Mutating a nanobody against acylphosphatase from Actinomycetes

The target was acylphosphatase from Actinomycetes: MIDVIRRRALVSGVVQGVGFRFSTEGEADRIGVAGFVRNLPDGRVEVEVEGEPHDIEKLLTWLRDGGPSSARVDSVEIDEQDPTGASDFETR

The starting nanobody, numbered sequentially rather than by an antibody scheme, was: QVQLQESGGGLVQAGGSLRLSCAASAAPPEITVVGWYRQAPGKERAAAAAAVGDGTIFAADSVKGRFTISRDNAKNTVYLQMNSLKPEDTAVYYCAAELVEQGTFDYWGQGTQVTVSS

A model of the two together, with the target as the first chain:
Amino acid sequence: MIDVIRRRALVSGVVQGVGFRFSTEGEADRIGVAGFVRNLPDGRVEVEVEGEPHDIEKLLTWLRDGGPSSARVDSVEIDEQDPTGASDFETR
Amino acid sequence: QVQLQESGGGLVQAGGSLRLSCAASAAPPEITVVGWYRQAPGKERAAAAAAVGDGTIFAADSVKGRFTISRDNAKNTVYLQMNSLKPEDTAVYYCAAELVEQGTFDYWGQGTQVTVSS
């Protein structure tokens, strides 16, 4: 059986208005994980990712390492989520 | 109130080119990111290409080398040059923008249809 997990990351910093969502979708597609990315009204970016644990950790590490060069990531808060059966990664 | 208006869509044969335009109908203070998204029939809307104010350009792997973003700041207009078009590029293309002064707001256009026949 293949384990599928889902994580929610809340990314703080200078992360809106810098192409963060576009970059995150590109990285998620490159890794092969599903989920979404969206801007929150409080200035944070919300990322949910679903897939195999190794692939999820690649994306989360990319976020913690600062995401795209145009952004400044100050912190990443990660929570567990129930898998939804997502099959693609979308920008919301 | 900012409105985005896409234009330039239409029917084109495979291998052809189109240039889409995205114009702001009201002069927004500053646009920090302009993106083009597309929604093919039966699929979710997906990112195609985007430009950040610092000059950074993003493009989805499926369009790299074929689509180019450019700006005409005098007209508050952003262009998407689409070359070497393929039938799988058929979609409604949406322009979207983020503004510095509003932070979290996105502005979306109404969409323009691009149809690529084989």
């Amino acid at each position: 059986m293949i384990d599928v997990i889902r994580r929610r990351a809340l990314v703080s910093g200078v992360v809106q208005g810098v192409g963060f969502r576009f970059s995150t979708e590109g990285e998620a597609d490159r890794i092969g994980v599903a989920g979404f990315v969206r801007n929150l009204p409080d200035g944070r970016v919300e990322v949910e990712v679903e897939g195999e644990p190794h692939d999820i950790e690649k994306l989360l590490t990319w976020l913690r390492d600062g995401g795209p060069s145009s952004a400044r990531v100050d912190s990443v808060e990660i929570d567990e989520q129930d898998p939804t059966g997502a099959s693609d990664f979308e920008t919301r | 109130q900012v409105q985005l208006q896409e234009s330039g869509g239409g029917l084109v044969q495979a291998g052809g080119s189109l240039r889409l335009s995205c114009a702001a109908s009201a002069a927004p203070p500053e646009i920090t990111v302009v993106g083009w998204y597309r929604q093919a029939p039966g699929k979710e809307r997906a990112a195609a290409a985007a430009a950040v104010g610092d000059g950074t350009i993003f493009a989805a792997d499926s369009v790299k080398g074929r689509f180019t973003i450019s700006r005409d700041n005098a007209k508050n207009t952003v262009y998407l040059q689409m070359n070497s078009l393929k039938p799988e590029d058929t979609a409604v293309y949406y322009c979207a923008a983020e503004l510095v002064e509003q932070g979290t707001f996105d502005y979306w256009g109404q969409g323009t249809q691009v149809t690529v026949s084989s």

All structures and outcomes below were computed, and none was confirmed by experiment.

The first step was Ala50→Lys/Gly103→Leu, and with these mutations the binder's predicted engagement with the target was impaired. In the starting design, Ala50 in CDR2 lay against target Phe22, while Gly103 in CDR3 had no steady partner. The variant could not be placed confidently. A long, charged lysine may have been a poor fit beside an aromatic ring, though the leucine could also have contributed. The starting design remained the incumbent, the best design so far and the base for the next step.

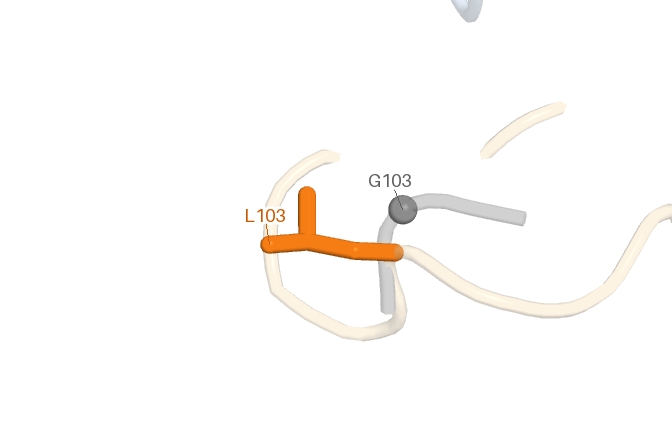
Gly103→Leu is overlaid on the earlier pose, with the old side chain gray and the new one orange; target residues, otherwise blue, are too distant to be drawn. Here and below, any dashes link polar atoms that lie close in one sampled model; the text counts only contacts that most of the models share.

For the binder carrying Thr32→Pro/Thr56→Leu, the modelled association was disfavored relative to the incumbent. Thr32 in CDR1 had rested on target Gly17 and hydrogen-bonded to its backbone, and Thr56 in CDR2 had only grazed target Ser70. No reliable pose emerged. Proline lacks a hydroxyl and constrains the backbone, making it a plausible culprit, but its effect was not separated from the leucine's.

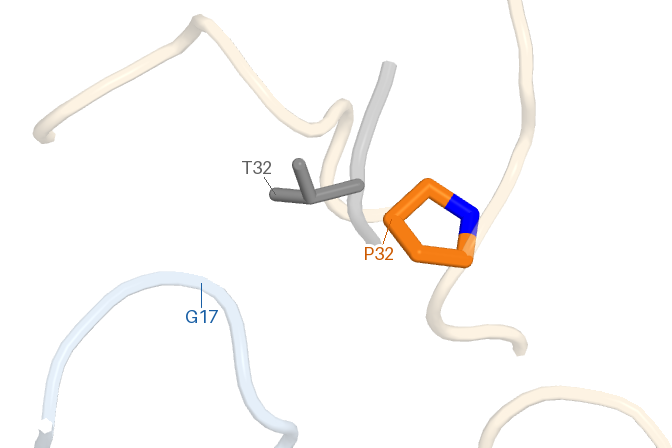
Thr32→Pro is shown with target Gly17.

Ala50→Val/Ala59→Trp gave a worse predicted binder. Both CDR2 alanines had faced target Phe22, with Ala50 packed against it and Ala59 at the edge of contact. Enlarging both left the binding mode uncertain, perhaps because at least one of the new side chains crowded the ring.

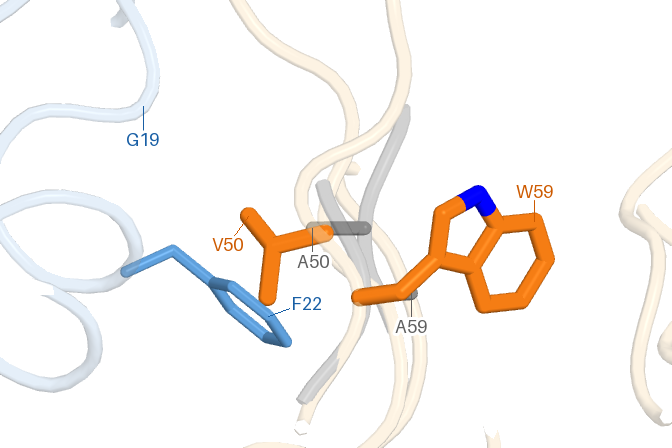
Ala50→Val/Ala59→Trp is overlaid on the earlier pose beside target Gly19 and Phe22.

When the binder took on Phe58→Met, its predicted engagement was enhanced. The CDR2 phenylalanine had packed against target Phe22 and Ser23, whereas methionine lay against Gly19 and Phe22. Elsewhere, binder Thr104 gained contact with target Asn39, and binder Val33 lost contact with target Gly19. A flexible, nonpolar chain may have followed the surface between the target's loop and helix better than a rigid ring did. This variant became the incumbent.

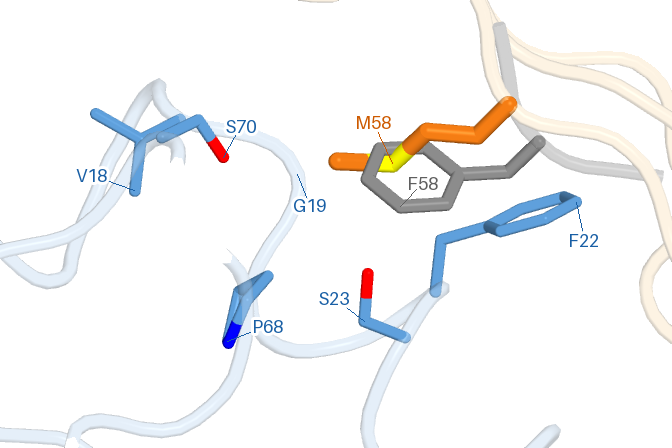
Phe58→Met is shown among target residues including Gly19, Phe22 and Ser23.

With Met58→Ile, the computed association was less favorable than the incumbent's. Isoleucine still reached target Gly19 and Phe22, and binder Val33 and Tyr37 gained packing on those two residues, respectively. However, Tyr37 left target Thr91, and hydrogen bonds were lost between the binder's Ala47 backbone and target Glu25, and between binder Glu98 and target Asn39. The branched side chain may have nudged the wider interface out of register, and methionine stayed.

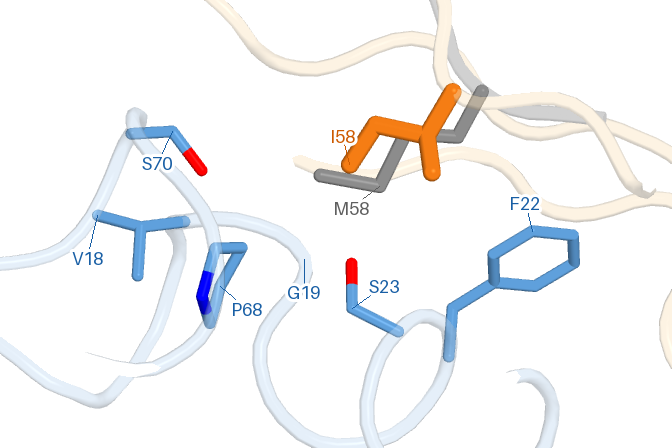
Met58→Ile is shown with nearby target residues including Gly19 and Phe22.

Thr56→Tyr made a worse binder in the prediction. Threonine had scarcely reached target Ser70, while tyrosine packed against it and hydrogen-bonded to target Ser69. These added contacts did not explain the decline, a reminder that a new hydrogen bond need not improve a design.

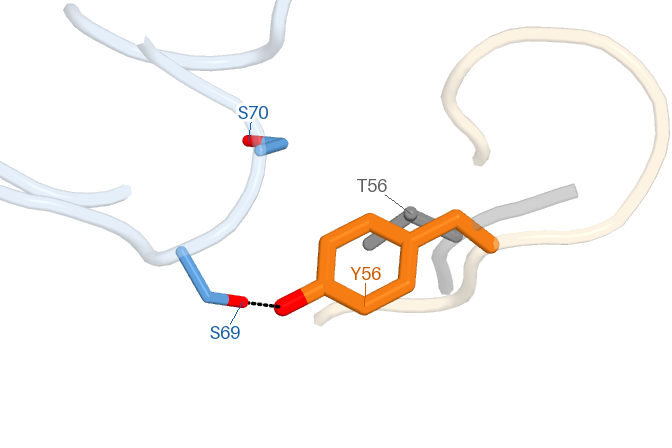
Thr56→Tyr is shown with target Ser69 and Ser70.

Once the binder took on Val33→Leu, its expected engagement was weakened. Val33 in CDR1 had sat against target Gly17, and the leucine variant had no dependable placement. Since glycine has no side chain, packing there means meeting the backbone closely, and leucine's forked end may have been a poor shape for that.

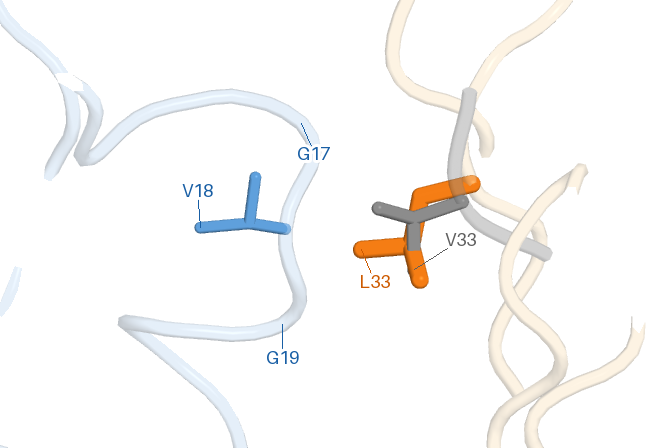
Val33→Leu is shown beside target Gly17, Val18 and Gly19.

For the binder carrying Glu98→Thr, the predicted association was strongly disfavored relative to the incumbent. Glu98 in CDR3 had formed a salt bridge with target Arg21 and hydrogen bonds to target Asn39 and the Gly17 backbone. With threonine, no trustworthy complex was found. This single mutation suggested that the glutamate was an anchor whose reach and charge a short, neutral residue could not supply.

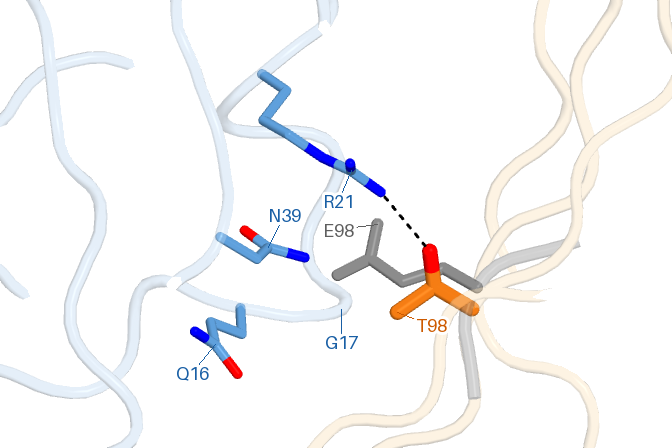
Glu98→Thr is shown with target Gln16, Gly17, Arg21 and Asn39.

Val52→Tyr/Glu98→Ser produced a far worse predicted binder. Val52 in CDR2 had packed against target Val18, and Glu98 had linked target Gly17, Arg21 and Asn39. The variant's pose was too uncertain to read. Losing the carboxylate could have been enough, judging by the previous step, so little could be concluded about the tyrosine.

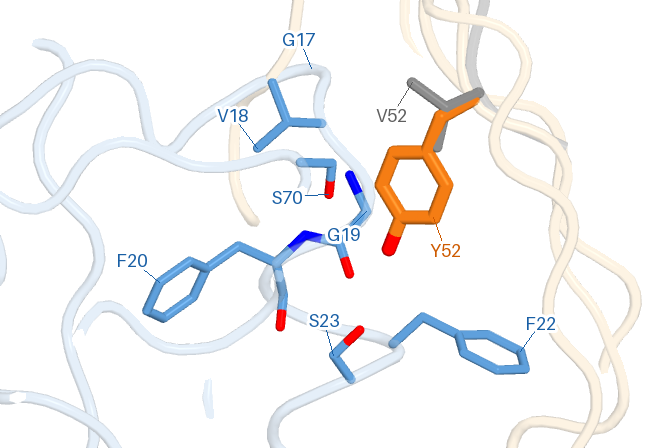
Val52→Tyr is overlaid on the earlier pose near target residues including Val18, Phe20 and Ser70.

With Val52→Ser alone, the binder's modelled engagement was impaired. Serine gave up the contact with target Val18 and found no steady replacement, although binder Glu98 gained packing against target Arg21. The likely cost was the small hydrophobic contact between the two valines, which a short polar side chain would not reproduce.

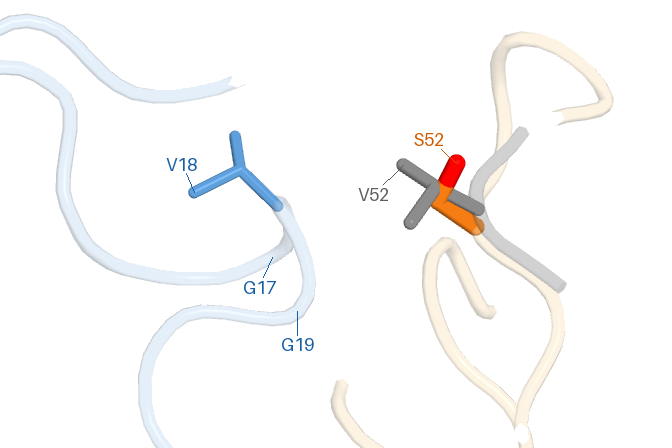
Val52→Ser is shown with target Gly17, Val18 and Gly19.

For the Val33→Asn variant, the computed association was far less favorable than the incumbent's. Valine's contact with target Gly17 gave way to a complex that could not be modelled confidently. Asparagine is similar in size but polar, and burying its amide without suitable hydrogen-bond partners may have been costly.

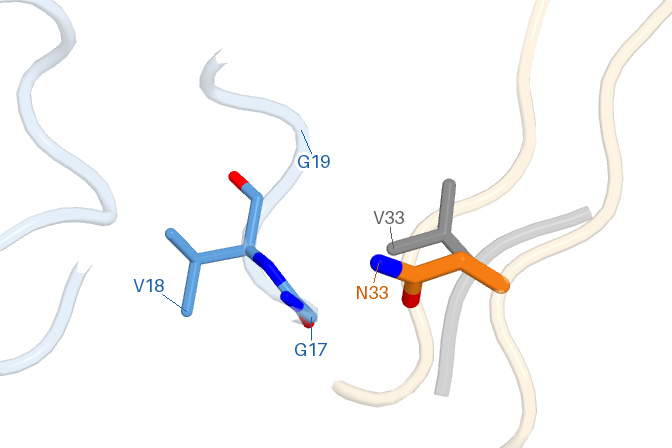
Val33→Asn is shown beside target Gly17, Val18 and Gly19.

Asp54→Gly yielded a weaker predicted binder. Neither residue at this CDR2 position touched the target steadily. Binder Glu44, Glu98 and Thr104 gained packing on target Glu90, Arg21 and Gln16, respectively, but the salt bridge from binder Asp61 to target Arg30 disappeared. The effect was presumably indirect, perhaps through a loop made more flexible by glycine.

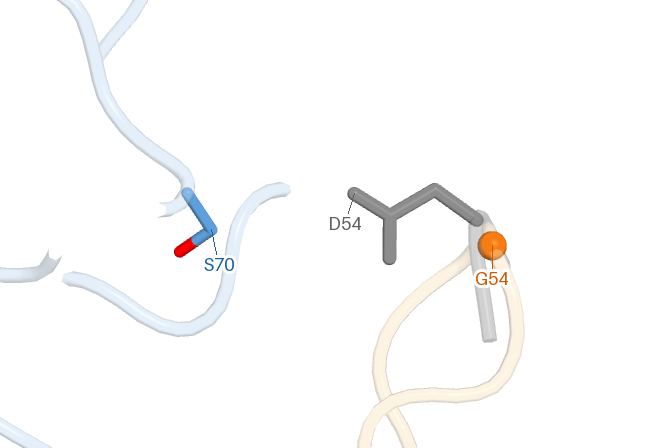
Asp54→Gly is shown with target Ser70.

When the binder took on Thr32→Tyr/Glu98→Gln, its predicted engagement was severely impaired. Thr32 had lain against target Gly17, where Glu98 also bonded, and the variant found no convincing pose. Glutamine keeps glutamate's length and can hydrogen-bond, but cannot form the salt bridge to target Arg21. That hinted that the charge mattered, although the bulky tyrosine could have shared the blame.

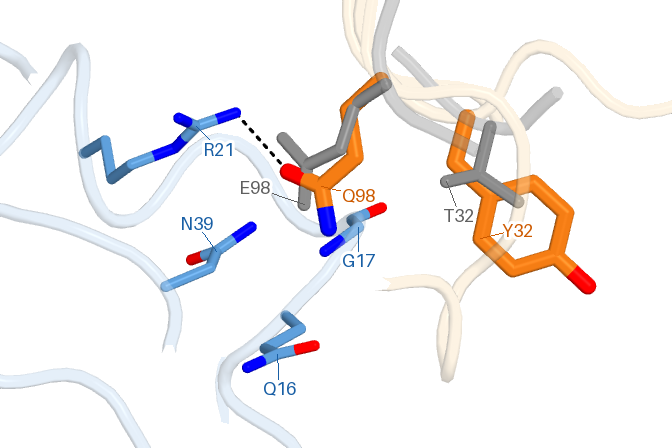
Thr32→Tyr/Glu98→Gln is shown with target Gln16, Gly17, Arg21 and Asn39.

With Val33→Ser/Thr104→Ser, the modelled association was disfavored relative to the incumbent. Where valine had packed against target Gly17, Ser33 only brushed Gly17 and Gly19. In CDR3, Thr104 had hydrogen-bonded to target Gln16 and touched Asn39; Ser104 touched Asn39 and Leu40 but lacked that bond. Either the looser CDR1 packing or the missing bond could have accounted for the loss.

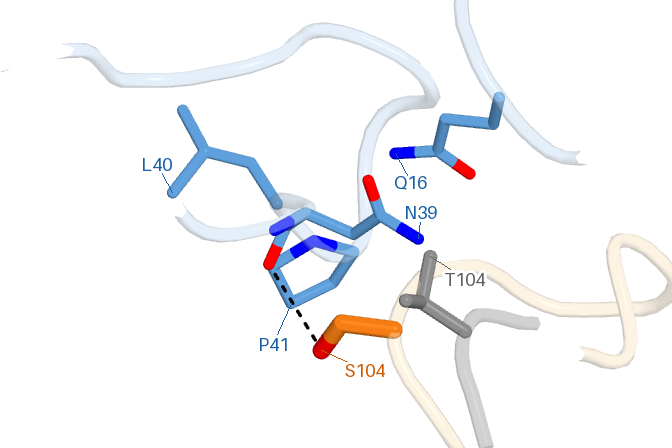
Thr104→Ser is shown with target Gln16, Asn39, Leu40 and Pro41.

Thr56→Asn/Asp106→Gly gave a worse binder as modelled. Thr56 had made only glancing contact with target Ser70, but Asp106 in CDR3 had formed a salt bridge with target Arg21. The new complex was poorly defined. Removing an acidic partner of the arginine seemed the likelier cause, though neither mutation was tested alone.

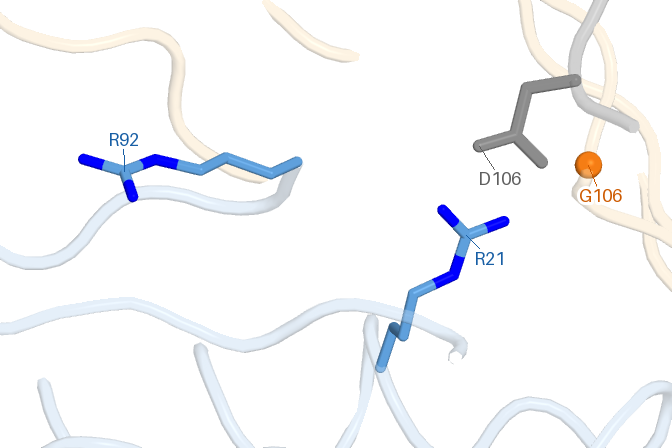
Asp106→Gly is shown with target Arg21 and Arg92.

After Met58→Gln/Val100→Gln, the binder's expected engagement was reduced. Met58 had covered target Gly19 and Phe22, and Val100 in CDR3 had skimmed target Gln16 and Gly17. Neither glutamine could be positioned reliably. Glutamine is about as long as methionine, so its polarity may have been unwelcome beside Phe22, but a contribution from position 100 could not be excluded.

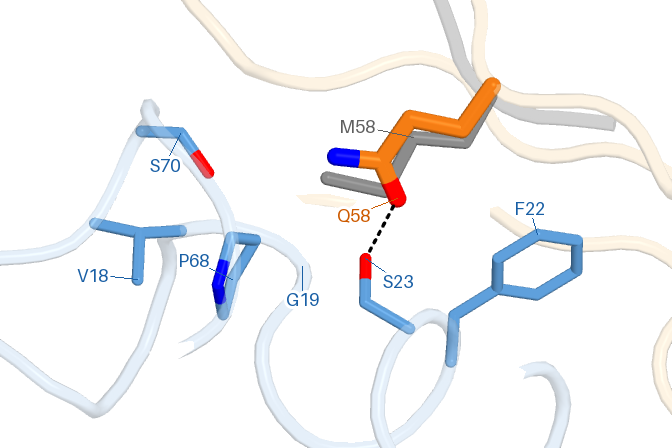
Met58→Gln is shown among target residues including Gly19, Phe22 and Ser23.

For the binder carrying Val33→Phe/Ala59→Tyr, the predicted association was strongly favored over the incumbent. Valine had packed only against target Gly17, whereas Phe33 spanned Gly17, Gly19 and Phe22. Tyr59, like the alanine before it, hardly met Phe22. The contacts pointed to Phe33, though the step did not isolate it. A flat ring can lie along exposed glycine backbone and meet another aromatic ring, which could explain why this variant fared differently from those with leucine, asparagine or serine. Both mutations joined Met58 in the new incumbent.

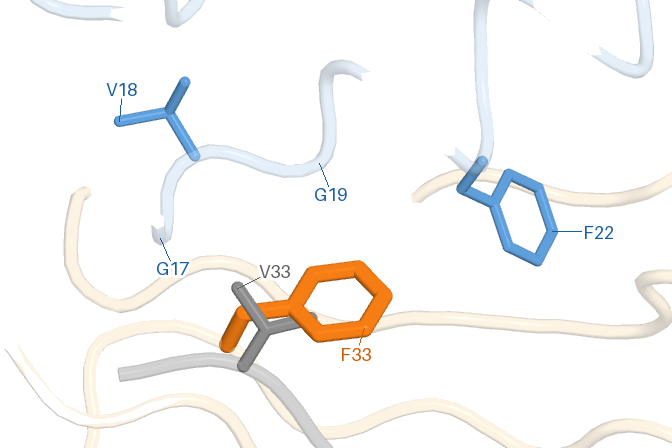
Val33→Phe is shown with target Gly17, Val18, Gly19 and Phe22.

Phe33→Val/Thr104→Gly made a far worse predicted binder. The restored valine touched target Gly17 and Val18 but lost the ring's contacts with Gly19 and Phe22. Thr104 had both hydrogen-bonded to and packed against target Gln16, while glycine offered only a backbone hydrogen bond to it. Because Tyr59 was still present, the drop supported a major role for Phe33, with the caveat that the glycine might also have hurt.

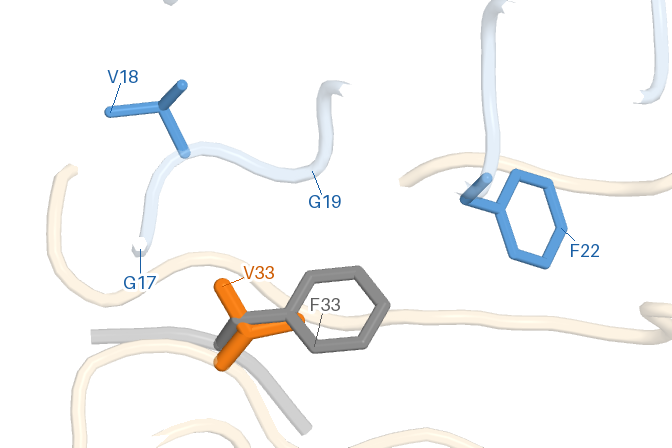
Phe33→Val is shown with target Gly17, Val18, Gly19 and Phe22.

When the binder took on Gly103→Arg/Thr104→Ala, its predicted engagement was enhanced. Gly103 had only just reached target Pro41, whereas arginine packed against target Asp42 and Gly43 and hydrogen-bonded to the Asp42 backbone. Ala104 lost threonine's packing on target Gln16 but bonded to it through its own backbone, and it settled against target Asn39, Leu40 and Pro41. Together the mutations appeared to spread CDR3 over this second target loop, though neither could be credited alone. Both were kept.

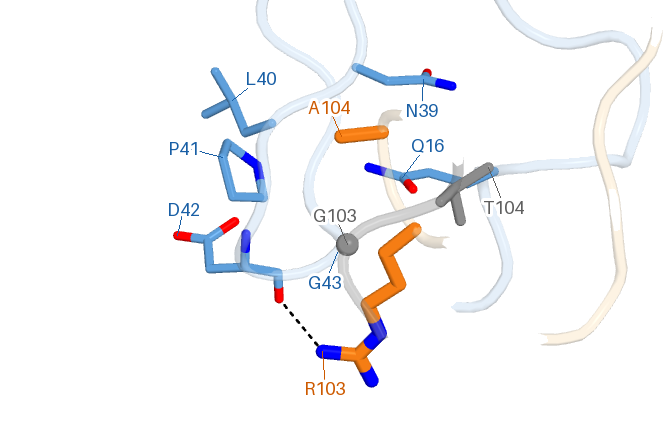
Gly103→Arg/Thr104→Ala is shown with target Gln16, Asn39, Leu40, Pro41, Asp42 and Gly43.

The best design overall carried Val33→Phe/Phe58→Met/Ala59→Tyr/Gly103→Arg/Thr104→Ala. It was predicted to be a far better binder than the starting nanobody, and its interface was modelled with confidence.

Its sequence was: QVQLQESGGGLVQAGGSLRLSCAASAAPPEITFVGWYRQAPGKERAAAAAAVGDGTIMYADSVKGRFTISRDNAKNTVYLQMNSLKPEDTAVYYCAAELVEQRAFDYWGQGTQVTVSS

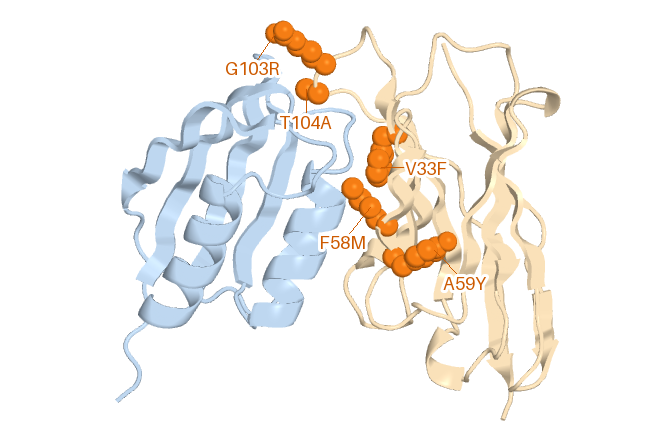
The final complex is shown with the target pale blue, the binder pale orange and the side chains that differ from the start as orange spheres.

Taken together, the predictions favored well-fitted nonpolar cover over target Gly17, Val18, Gly19 and Phe22. On the binder, that meant an aromatic ring at 33, a flexible methionine at 58 and a hydrophobic valine at 52. Shape appeared to matter as well as hydrophobicity, since leucine at 33 and isoleucine at 58 both fell short. Keeping a small Ala50 and a hydrogen-bonding Thr32 also looked preferable, though that evidence came only from paired mutations. Tyr59 was carried along without a demonstrated role of its own.

Beside that patch, the predictions favored acidic partners for target Arg21, above all binder Glu98, which also bonded to target Gly17 and Asn39, and probably binder Asp106. They also favored a long Arg103 paired with a small Ala104 against the target stretch from Asn39 to Gly43. The framework salt bridge from Asp61 to target Arg30 may have added support.

The changes to avoid, on these predictions, were replacing binder Glu98, putting polar side chains at 33 or 52 and probably 58, and introducing glycine at 54 or tyrosine at 56. The largest predicted losses all involved position 33 or 98, making Phe33 and Glu98 the residues most worth preserving.